Reading the interface between a minibinder and flavodoxin

The target is a flavodoxin from Veillonellaceae: MSEKVAVIYYSATGNTEAMAEAVAVGAKSTGAEVLLAPVSDVDPVEIGNTYHHIILGCSAWGVEVIEEAQMKPFCNKLKPYLKGKIMGIFGSCGWSRGAWLNSWYNELHFAGASFPAQPLLAYGYPDEPSLKKCEELGKKVAETK

The starting design is a minibinder of 63 residues: NVVLSKKQQAMLDKLLDMIAAGLKTKEARLAFGHDVKALFAAFNDEQIDYAEAQLRRKMDEMQ

Modelled complex:
Amino acid sequence: MSEKVAVIYYSATGNTEAMAEAVAVGAKSTGAEVLLAPVSDVDPVEIGNTYHHIILGCSAWGVEVIEEAQMKPFCNKLKPYLKGKIMGIFGSCGWSRGAWLNSWYNELHFAGASFPAQPLLAYGYPDEPSLKKCEELGKKVAETK
Amino acid sequence: NVVLSKKQQAMLDKLLDMIAAGLKTKEARLAFGHDVKALFAAFNDEQIDYAEAQLRRKMDEMQ
Repeated sequence: MSEKVAVIYYSATGNTEAMAEAVAVGAKSTGAEVLLAPVSDVDPVEIGNTYHHIILGCSAWGVEVIEEAQMKPFCNKLKPYLKGKIMGIFGSCGWSRGAWLNSWYNELHFAGASFPAQPLLAYGYPDEPSLKKCEELGKKVAETK
Repeated sequence: NVVLSKKQQAMLDKLLDMIAAGLKTKEARLAFGHDVKALFAAFNDEQIDYAEAQLRRKMDEMQ
């Protein structure tokens, strides 16, 4: 059975999309079948029923919450499926010290997801070291059973 | 009362100016991220709280 990994993201300006692309590269490096898609293109019920490994990305510019029109509702509908799932989260922000990302982790963890890697935060457009950490995140999630 | 050195104030002013310019290119957003990291390394927690408030206010003005 090949591993299936979903990498689902919200990105307003492309910063988080660049991170998501790197995460997908890392996951694919393990031989996993990877879905890389913006949150607007996927159904949370279908994702929850299909994927055991789920990586989510979101941007937080100027606010201390995940994006509220698309990502927040997606996550609310995904939560009933999260017990036992292997997950990762990542995102880009302007200047936050990451409270929003930690809160997001806590919600998903409380819903039952396991996180083999720490949430990953970048500032602005992800630099080379941040992209390498994104690859490591994708690989770590994909290789965890 | 939060007090910034001249150097610290210049760091914050640069970030505020970058927000005012709109952060429209990948290069601008990359530079912004590097400058935020430098600011966090140079400011204590109270100074960071102050800077975050100023940056949020500037972003709200641009919206």

The site is built mostly from the target's loops. It offers the aromatic side chains of Trp61, Trp95, Tyr123 and Tyr125, the charges of Arg97 and Asp127, and polar groups at Thr13, Asn15 and along the loop backbones. The binder faces it mainly with two helices. Helix 2 runs from the target's Tyr125 past Tyr123 to Arg97, while helix 3 lies along the target's Arg97, Trp95, Gly62 and Trp61.

All structures and changes in binding described here are computed predictions, not measurements. Each trial makes one mutation in the binder and compares the result with the reference, meaning the best design so far.

1. Would Phe40Glu be a gain or a loss for binding to the target? A loss, by prediction. In helix 2, Phe40 rests against the target's Trp95, Arg97 and Tyr123. The glutamate variant cannot be placed reliably on the target, so its contacts are unknown. An acid might seem a good partner for a nearby arginine, but it probably cannot replace a broad ring among aromatic neighbours. Phe40 stays.

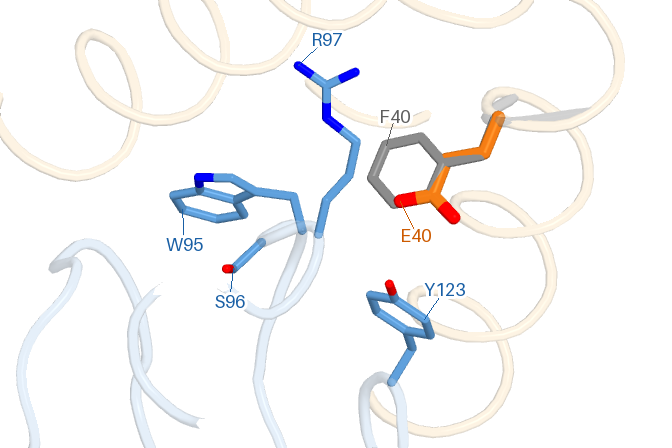
Phe40Glu is overlaid on the reference pose, with the old side chain in gray, the new one in orange, and target Trp95, Ser96, Arg97 and Tyr123 in blue. Here and below, any dashes link polar atoms that lie close in one sampled model; only those that persist from model to model count as bonds in the text.

2. How would you describe the impact of Lys26Leu on binding? Negative, the prediction says. Lys26, early in helix 2, lies against the target's Tyr125, and with leucine there is no trustworthy model of the complex. Lysine can lay its flexible chain along an aromatic ring while keeping its charge in water, which the shorter, branched leucine may be unable to imitate. The reference is unchanged.

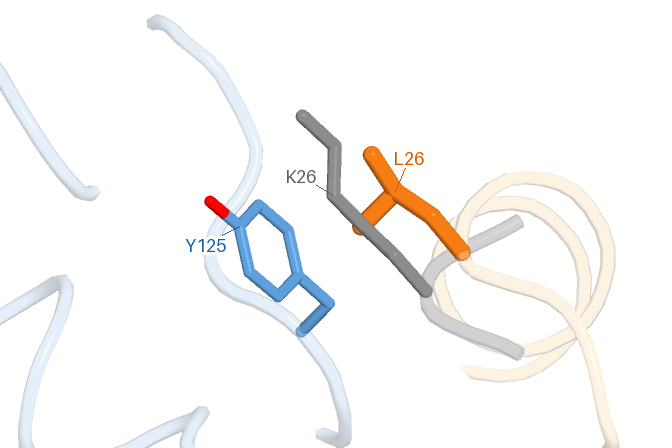
Lys26Leu is shown beside the target's Tyr125.

3. Any binding penalty from Arg29Leu? Yes, a predicted penalty. From helix 2, Arg29 hydrogen-bonds to the target's Asn15 and Thr13 backbone. It also leans on the target's Tyr125, and their backbones share a hydrogen bond. How the leucine variant sits is uncertain, but its side chain cannot form hydrogen bonds, a likely handicap in this polar corner. Arg29 is retained.

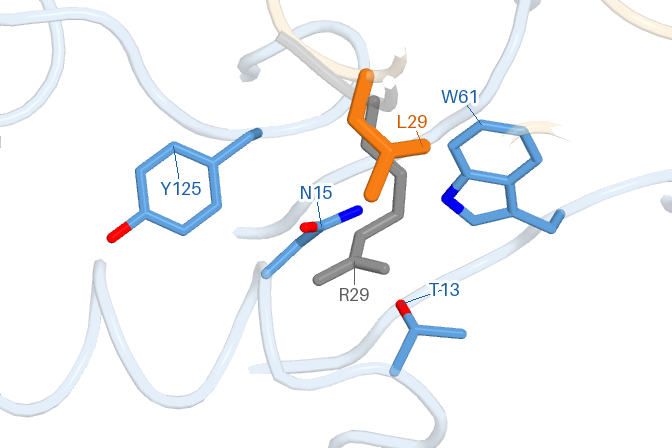
Arg29Leu appears with target residues Thr13, Asn15, Trp61 and Tyr125.

4. Is Asp49Asn a gain or a loss for binding? Neither one, as modelled. Asp49 in helix 3 forms a salt bridge with the target's Arg97, and asparagine replaces it with a hydrogen bond to the same residue. The charge may be dispensable because the binder's Asp45 and Glu52 also pair with that arginine. With no advantage to the change, the reference keeps Asp49.

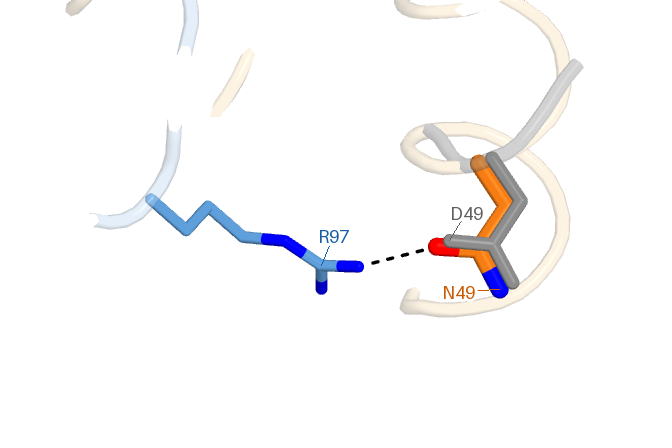
Asp49Asn is drawn next to the target's Arg97.

5. What impact would you expect Ile48Trp to have on binding? A negligible one is predicted. Ile48 in helix 3 touches the target's Arg97, and tryptophan does the same. The much larger side chain finds no new partner, which suggests that its extra surface goes unused. The mutation is not carried forward.

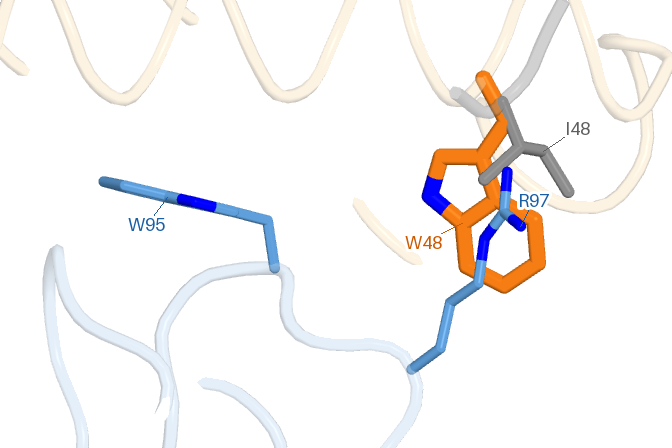
Ile48Trp is shown with the target's Trp95 and Arg97.

6. Does Arg56Gln carry a binding penalty? None; it is a predicted bonus. Arg56 in helix 3 hydrogen-bonds to the backbone of the target's Gly62. Glutamine keeps that bond and also settles against the target's Gly62 and Trp95. A shorter, neutral side chain seems to fit more closely here while still supplying a hydrogen-bonding group. This variant becomes the reference.

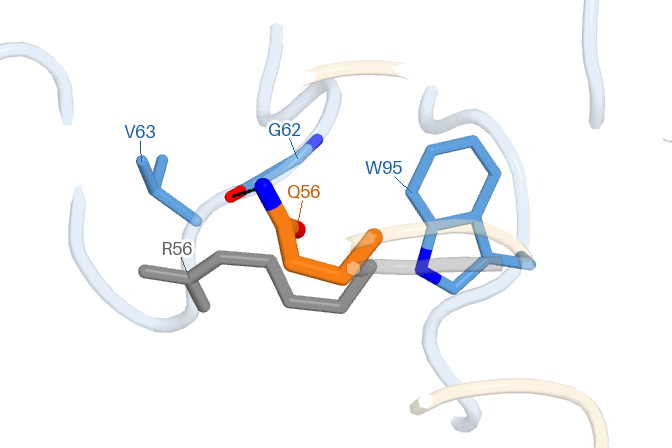
Arg56Gln appears beside target residues Gly62, Val63 and Trp95.

7. Would binding gain or lose from Phe32Trp? It is expected to gain. Phe32 in helix 2 nestles among the target's Trp61, Gly94 and Trp95. Tryptophan preserves these contacts and adds a hydrogen bond to that glycine's backbone, something its ring NH allows and a phenyl ring does not. This plausibly outweighs the losses elsewhere: binder Ile19 no longer touches target Trp95, and binder Gln56 gives up its bond to target Gly62. Trp32 joins Gln56 in the reference.

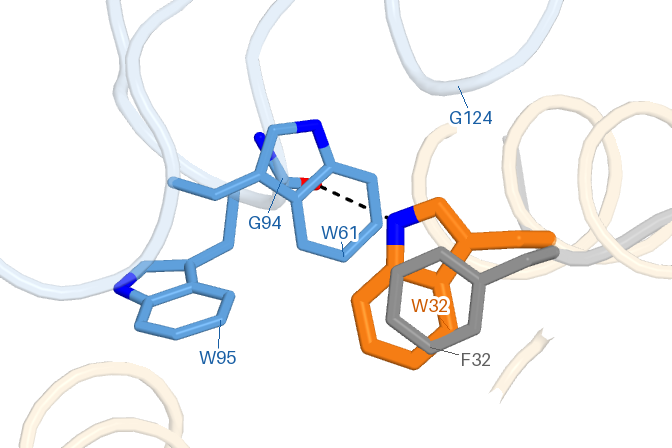
Phe32Trp is drawn among the target's Trp61, Gly94, Trp95 and Gly124.

8. How would you rate the effect of Arg29Pro on binding? Strongly negative, by prediction. In the reference, Arg29 is hydrogen-bonded to the target's Thr13, Asn15 and Tyr125, whereas the proline variant has no dependable placement. Proline lacks both arginine's polar tip and a backbone NH, so it may disturb this part of helix 2 as well as removing the side-chain bonds. Arg29 stays.

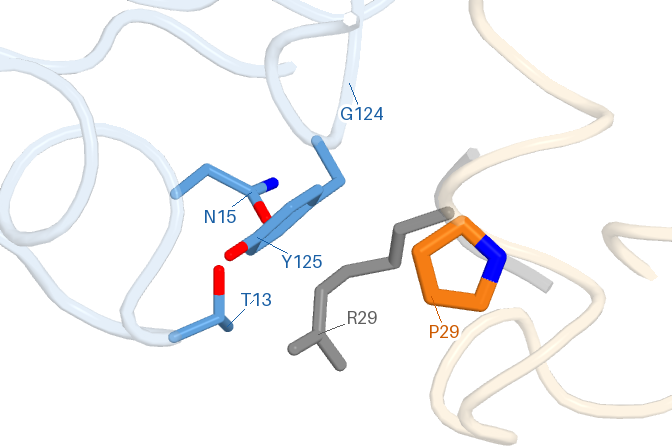
Arg29Pro is shown with target residues Thr13, Asn15, Gly124 and Tyr125.

9. Is there a binding penalty for Leu30Trp? Yes, a computed penalty. Leu30 in helix 2 sits against the target's Tyr125 and Asp127, and tryptophan keeps only the tyrosine contact. The large, rigid ring may be a poor shape for a spot that leucine fits comfortably. The reference keeps Leu30.

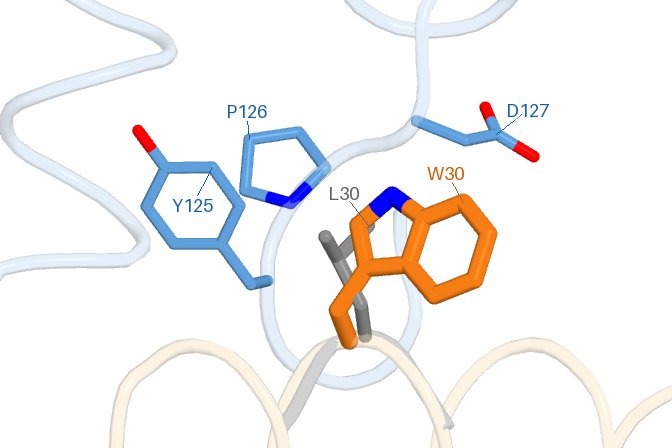
Leu30Trp appears alongside the target's Tyr125, Pro126 and Asp127.

10. Would Ile48Lys be a gain or a loss for binding? Neither, according to the prediction. Like isoleucine, lysine at this helix 3 position lies against the target's Arg97. You might expect the positive charges to repel, but lysine can perhaps make contact through its carbon chain and turn its tip toward water. Ile48 remains.

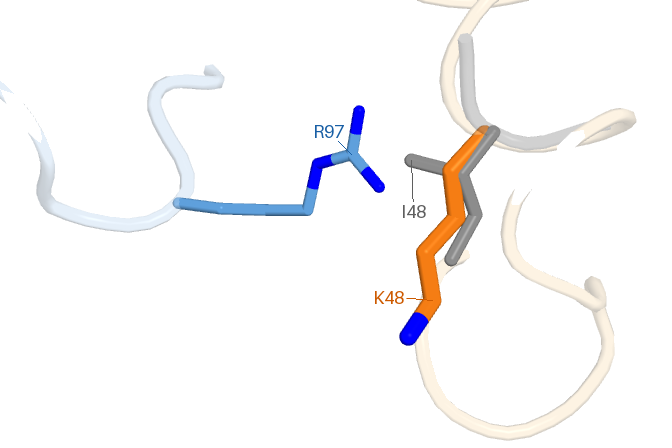
Ile48Lys is drawn beside the target's Arg97.

11. What is the likely impact of Val36Asn on binding? The predicted impact is large and negative. Val36, midway along helix 2, tucks against the target's Trp95 and Tyr123. The asparagine variant yields no convincing bound arrangement. The side chains are close in size, so polarity is a likely cause: an amide must shed water to sit against those rings and gets little in return. Asparagine is also a poor helix former. Val36 stays.

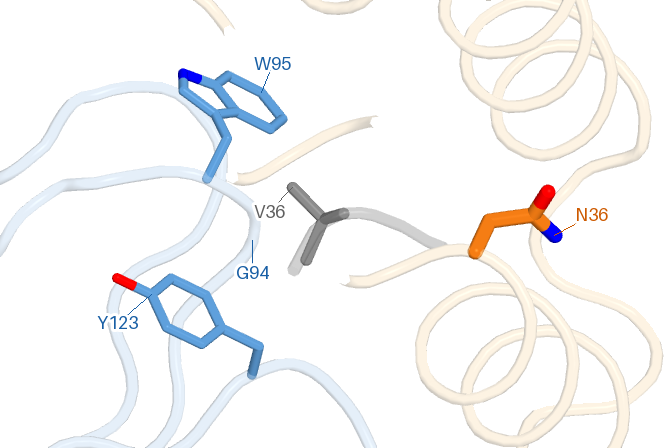
Val36Asn is overlaid on the reference pose near target residues Gly94, Trp95 and Tyr123.

12. Any cost to binding from Phe40Tyr? None; the model shows a benefit. Phe40 contacts the target's Trp95, Arg97 and Tyr123. Tyrosine keeps the last of these, and now touches the target's Ser96 and hydrogen-bonds to its backbone. Nearby, binder Val36 loses contact with target Trp95. The improvement probably comes from keeping a ring while adding a hydroxyl that finds a partner. Tyr40 enters the reference.

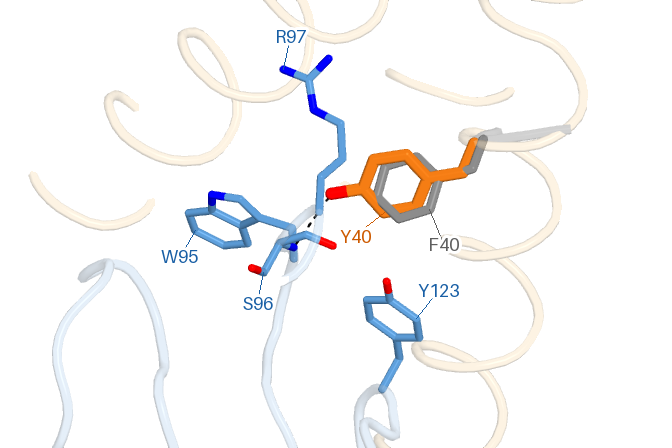
Phe40Tyr is shown among the target's Trp95, Ser96, Arg97 and Tyr123.

13. Does Ile48Leu bring a gain or a loss in binding? Neither is predicted. Leucine meets the target's Arg97 as isoleucine does, and binder Tyr40 picks up a contact with target Trp95 to no evident benefit. With tryptophan, lysine and leucine all faring like isoleucine, position 48 looks tolerant of both shape and chemistry. The reference is unchanged.

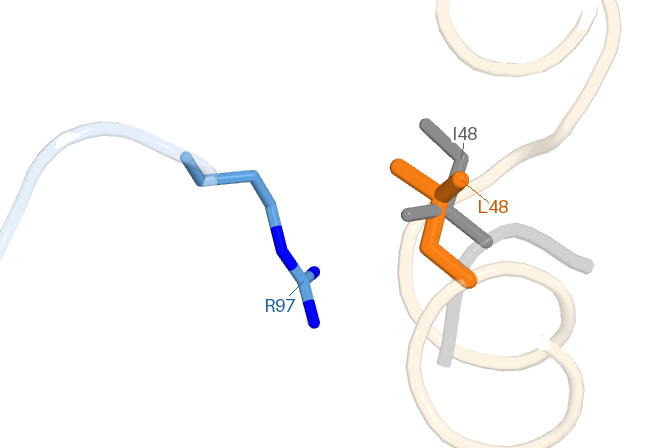
Ile48Leu appears next to the target's Arg97.

14. How would you describe the effect of Tyr40Arg on binding? Negative, as computed. Tyrosine's bond to the target's Ser96 disappears, and arginine instead hydrogen-bonds to the target's Tyr123 and Trp95 backbone. It also brings a positive charge up against target Arg97, which loses its salt bridge with binder Glu52, though it gains a backbone hydrogen bond with binder Asp45. Repulsion and the missing ring probably cost more than the new bonds repay. Tyr40 stays.

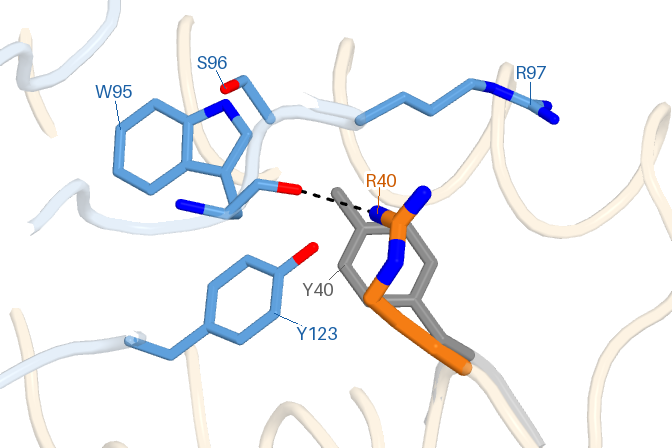
Tyr40Arg is drawn with target residues Trp95, Ser96, Arg97 and Tyr123.

15. Any binding penalty from Met59Tyr? None; a bonus is predicted. Met59, late in helix 3, touches the target's Trp61 and Trp95. Tyrosine keeps both contacts and also reaches the target's Gly62, whose backbone regains its hydrogen bond with binder Gln56. A flat ring may cover this stretch of loop better than a flexible methionine does. Tyr59 is carried forward.

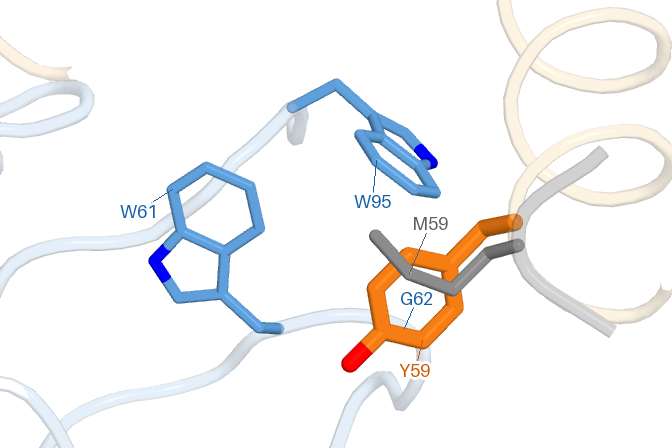
Met59Tyr is shown beside the target's Trp61, Gly62 and Trp95.

16. With the binder's Tyr59 in place, would Tyr40Arg be a gain or a loss? Again a predicted loss. Arginine trades the bond to target Ser96 for bonds to target Trp95 and Tyr123, and still sits close to the like charge of target Arg97. Binder Asp45 gains a backbone bond with that residue, and binder Arg29 adds contact with target Thr13. This time binder Glu52 keeps its salt bridge, so repulsion or the missing tyrosine better explains both results. The reference keeps Tyr40.

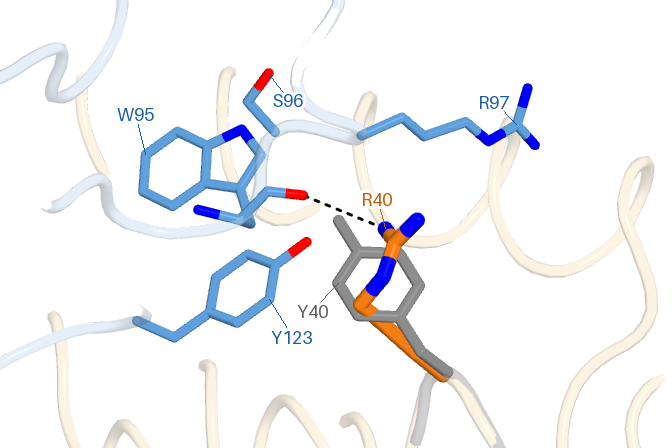
Tyr40Arg appears among the target's Trp95, Ser96, Arg97 and Tyr123.

17. What impact would Leu30Tyr have on binding? A negative one, by prediction. Tyrosine touches the target's Tyr125 and Asp127 just as leucine does, and binder Arg29 gains contact with target Thr13, so the contacts do not explain the result. Since tryptophan also fares worse here, bulky aromatics may simply suit this part of helix 2 less well. Leu30 remains.

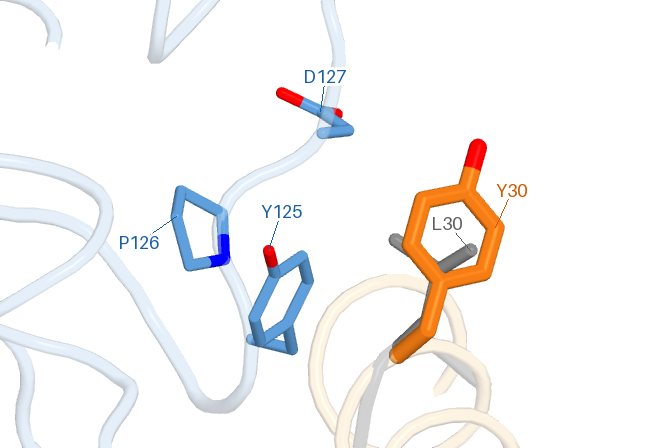
Leu30Tyr is drawn alongside target residues Tyr125, Pro126 and Asp127.

18. Does binding pay a penalty for Tyr59His? None is predicted, and no bonus either. Histidine loses tyrosine's contact with the target's Trp61 but stays against its Gly62 and Trp95, while binder Ile19 comes back into touch with target Trp95. Both rings reach the glycine, which methionine does not, hinting that this is the useful feature. Tyr59 stays.

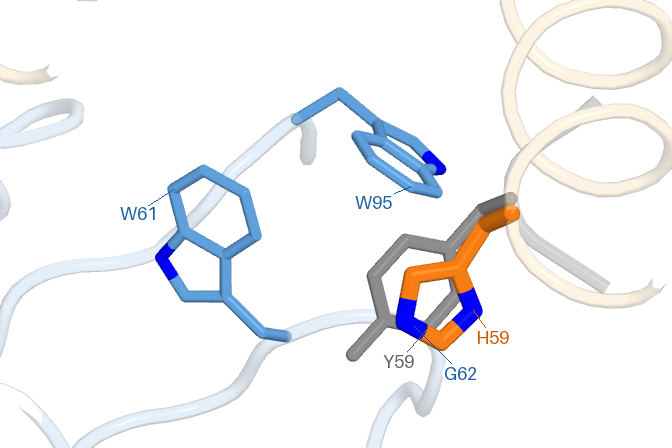
Tyr59His is shown with the target's Trp61, Gly62 and Trp95.

19. Would Arg29Glu be a gain or a loss for binding? A loss, as modelled. Glutamate still hydrogen-bonds to the target's Asn15 and rests on its Tyr125, but arginine's bonds to the backbones of target Thr13 and Tyr125 are gone. Shorter and oppositely charged, glutamate apparently supports only part of the network. Arg29 is retained.

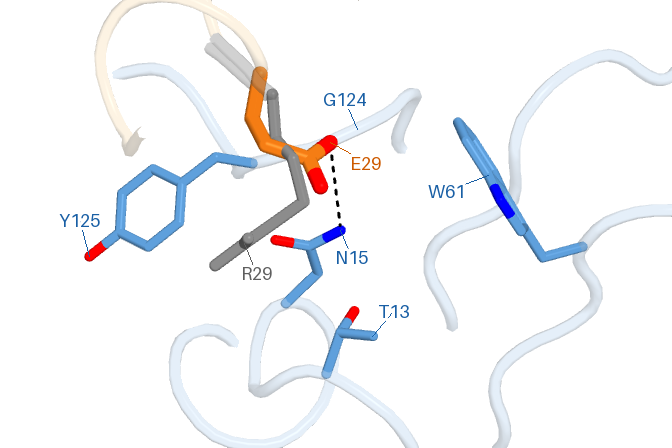
Arg29Glu appears with target residues Thr13, Asn15, Trp61, Gly124 and Tyr125.

The best design overall is the reference set in trial 15, which carries Phe32Trp, Phe40Tyr, Arg56Gln and Met59Tyr. It is predicted to bind far better than the starting design, and its interface is modelled with confidence.

Its sequence is: NVVLSKKQQAMLDKLLDMIAAGLKTKEARLAWGHDVKALYAAFNDEQIDYAEAQLQRKYDEMQ

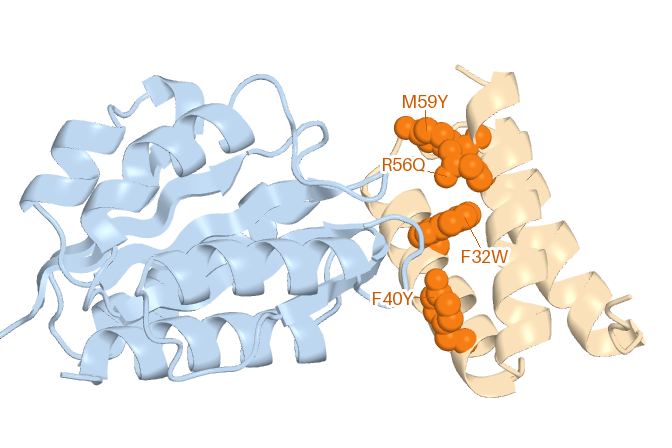
The whole final complex shows the target in pale blue and the binder in pale orange, with the side chains that differ from the start as orange spheres.

What does this target want from a binder? The predictions favor side chains that fit against its aromatic residues and also engage the neighbouring loop backbone. Binder Trp32 does so at target Gly94, Tyr40 at target Ser96, and Gln56 at target Gly62, each combining close contact with a hydrogen bond. At binder position 59, they favor a ring that covers target Gly62 and Trp95, with tyrosine and histidine about equal.

Along the binder's helix 2, the predictions favor keeping Arg29 for the polar corner at target Thr13 and Asn15, Lys26 and Leu30 against target Tyr125, and a small, nonpolar Val36 beside target Tyr123. On helix 3, the acids Asp45, Asp49 and Glu52 surround target Arg97, although binder position 49 accepts asparagine and position 48 is indifferent to every replacement tried.

The changes predicted to hurt most are proline at binder position 29 and asparagine at 36. The predictions also argue against leucine at 26, leucine or glutamate at 29, large aromatics at 30, and either charge in place of the ring at 40.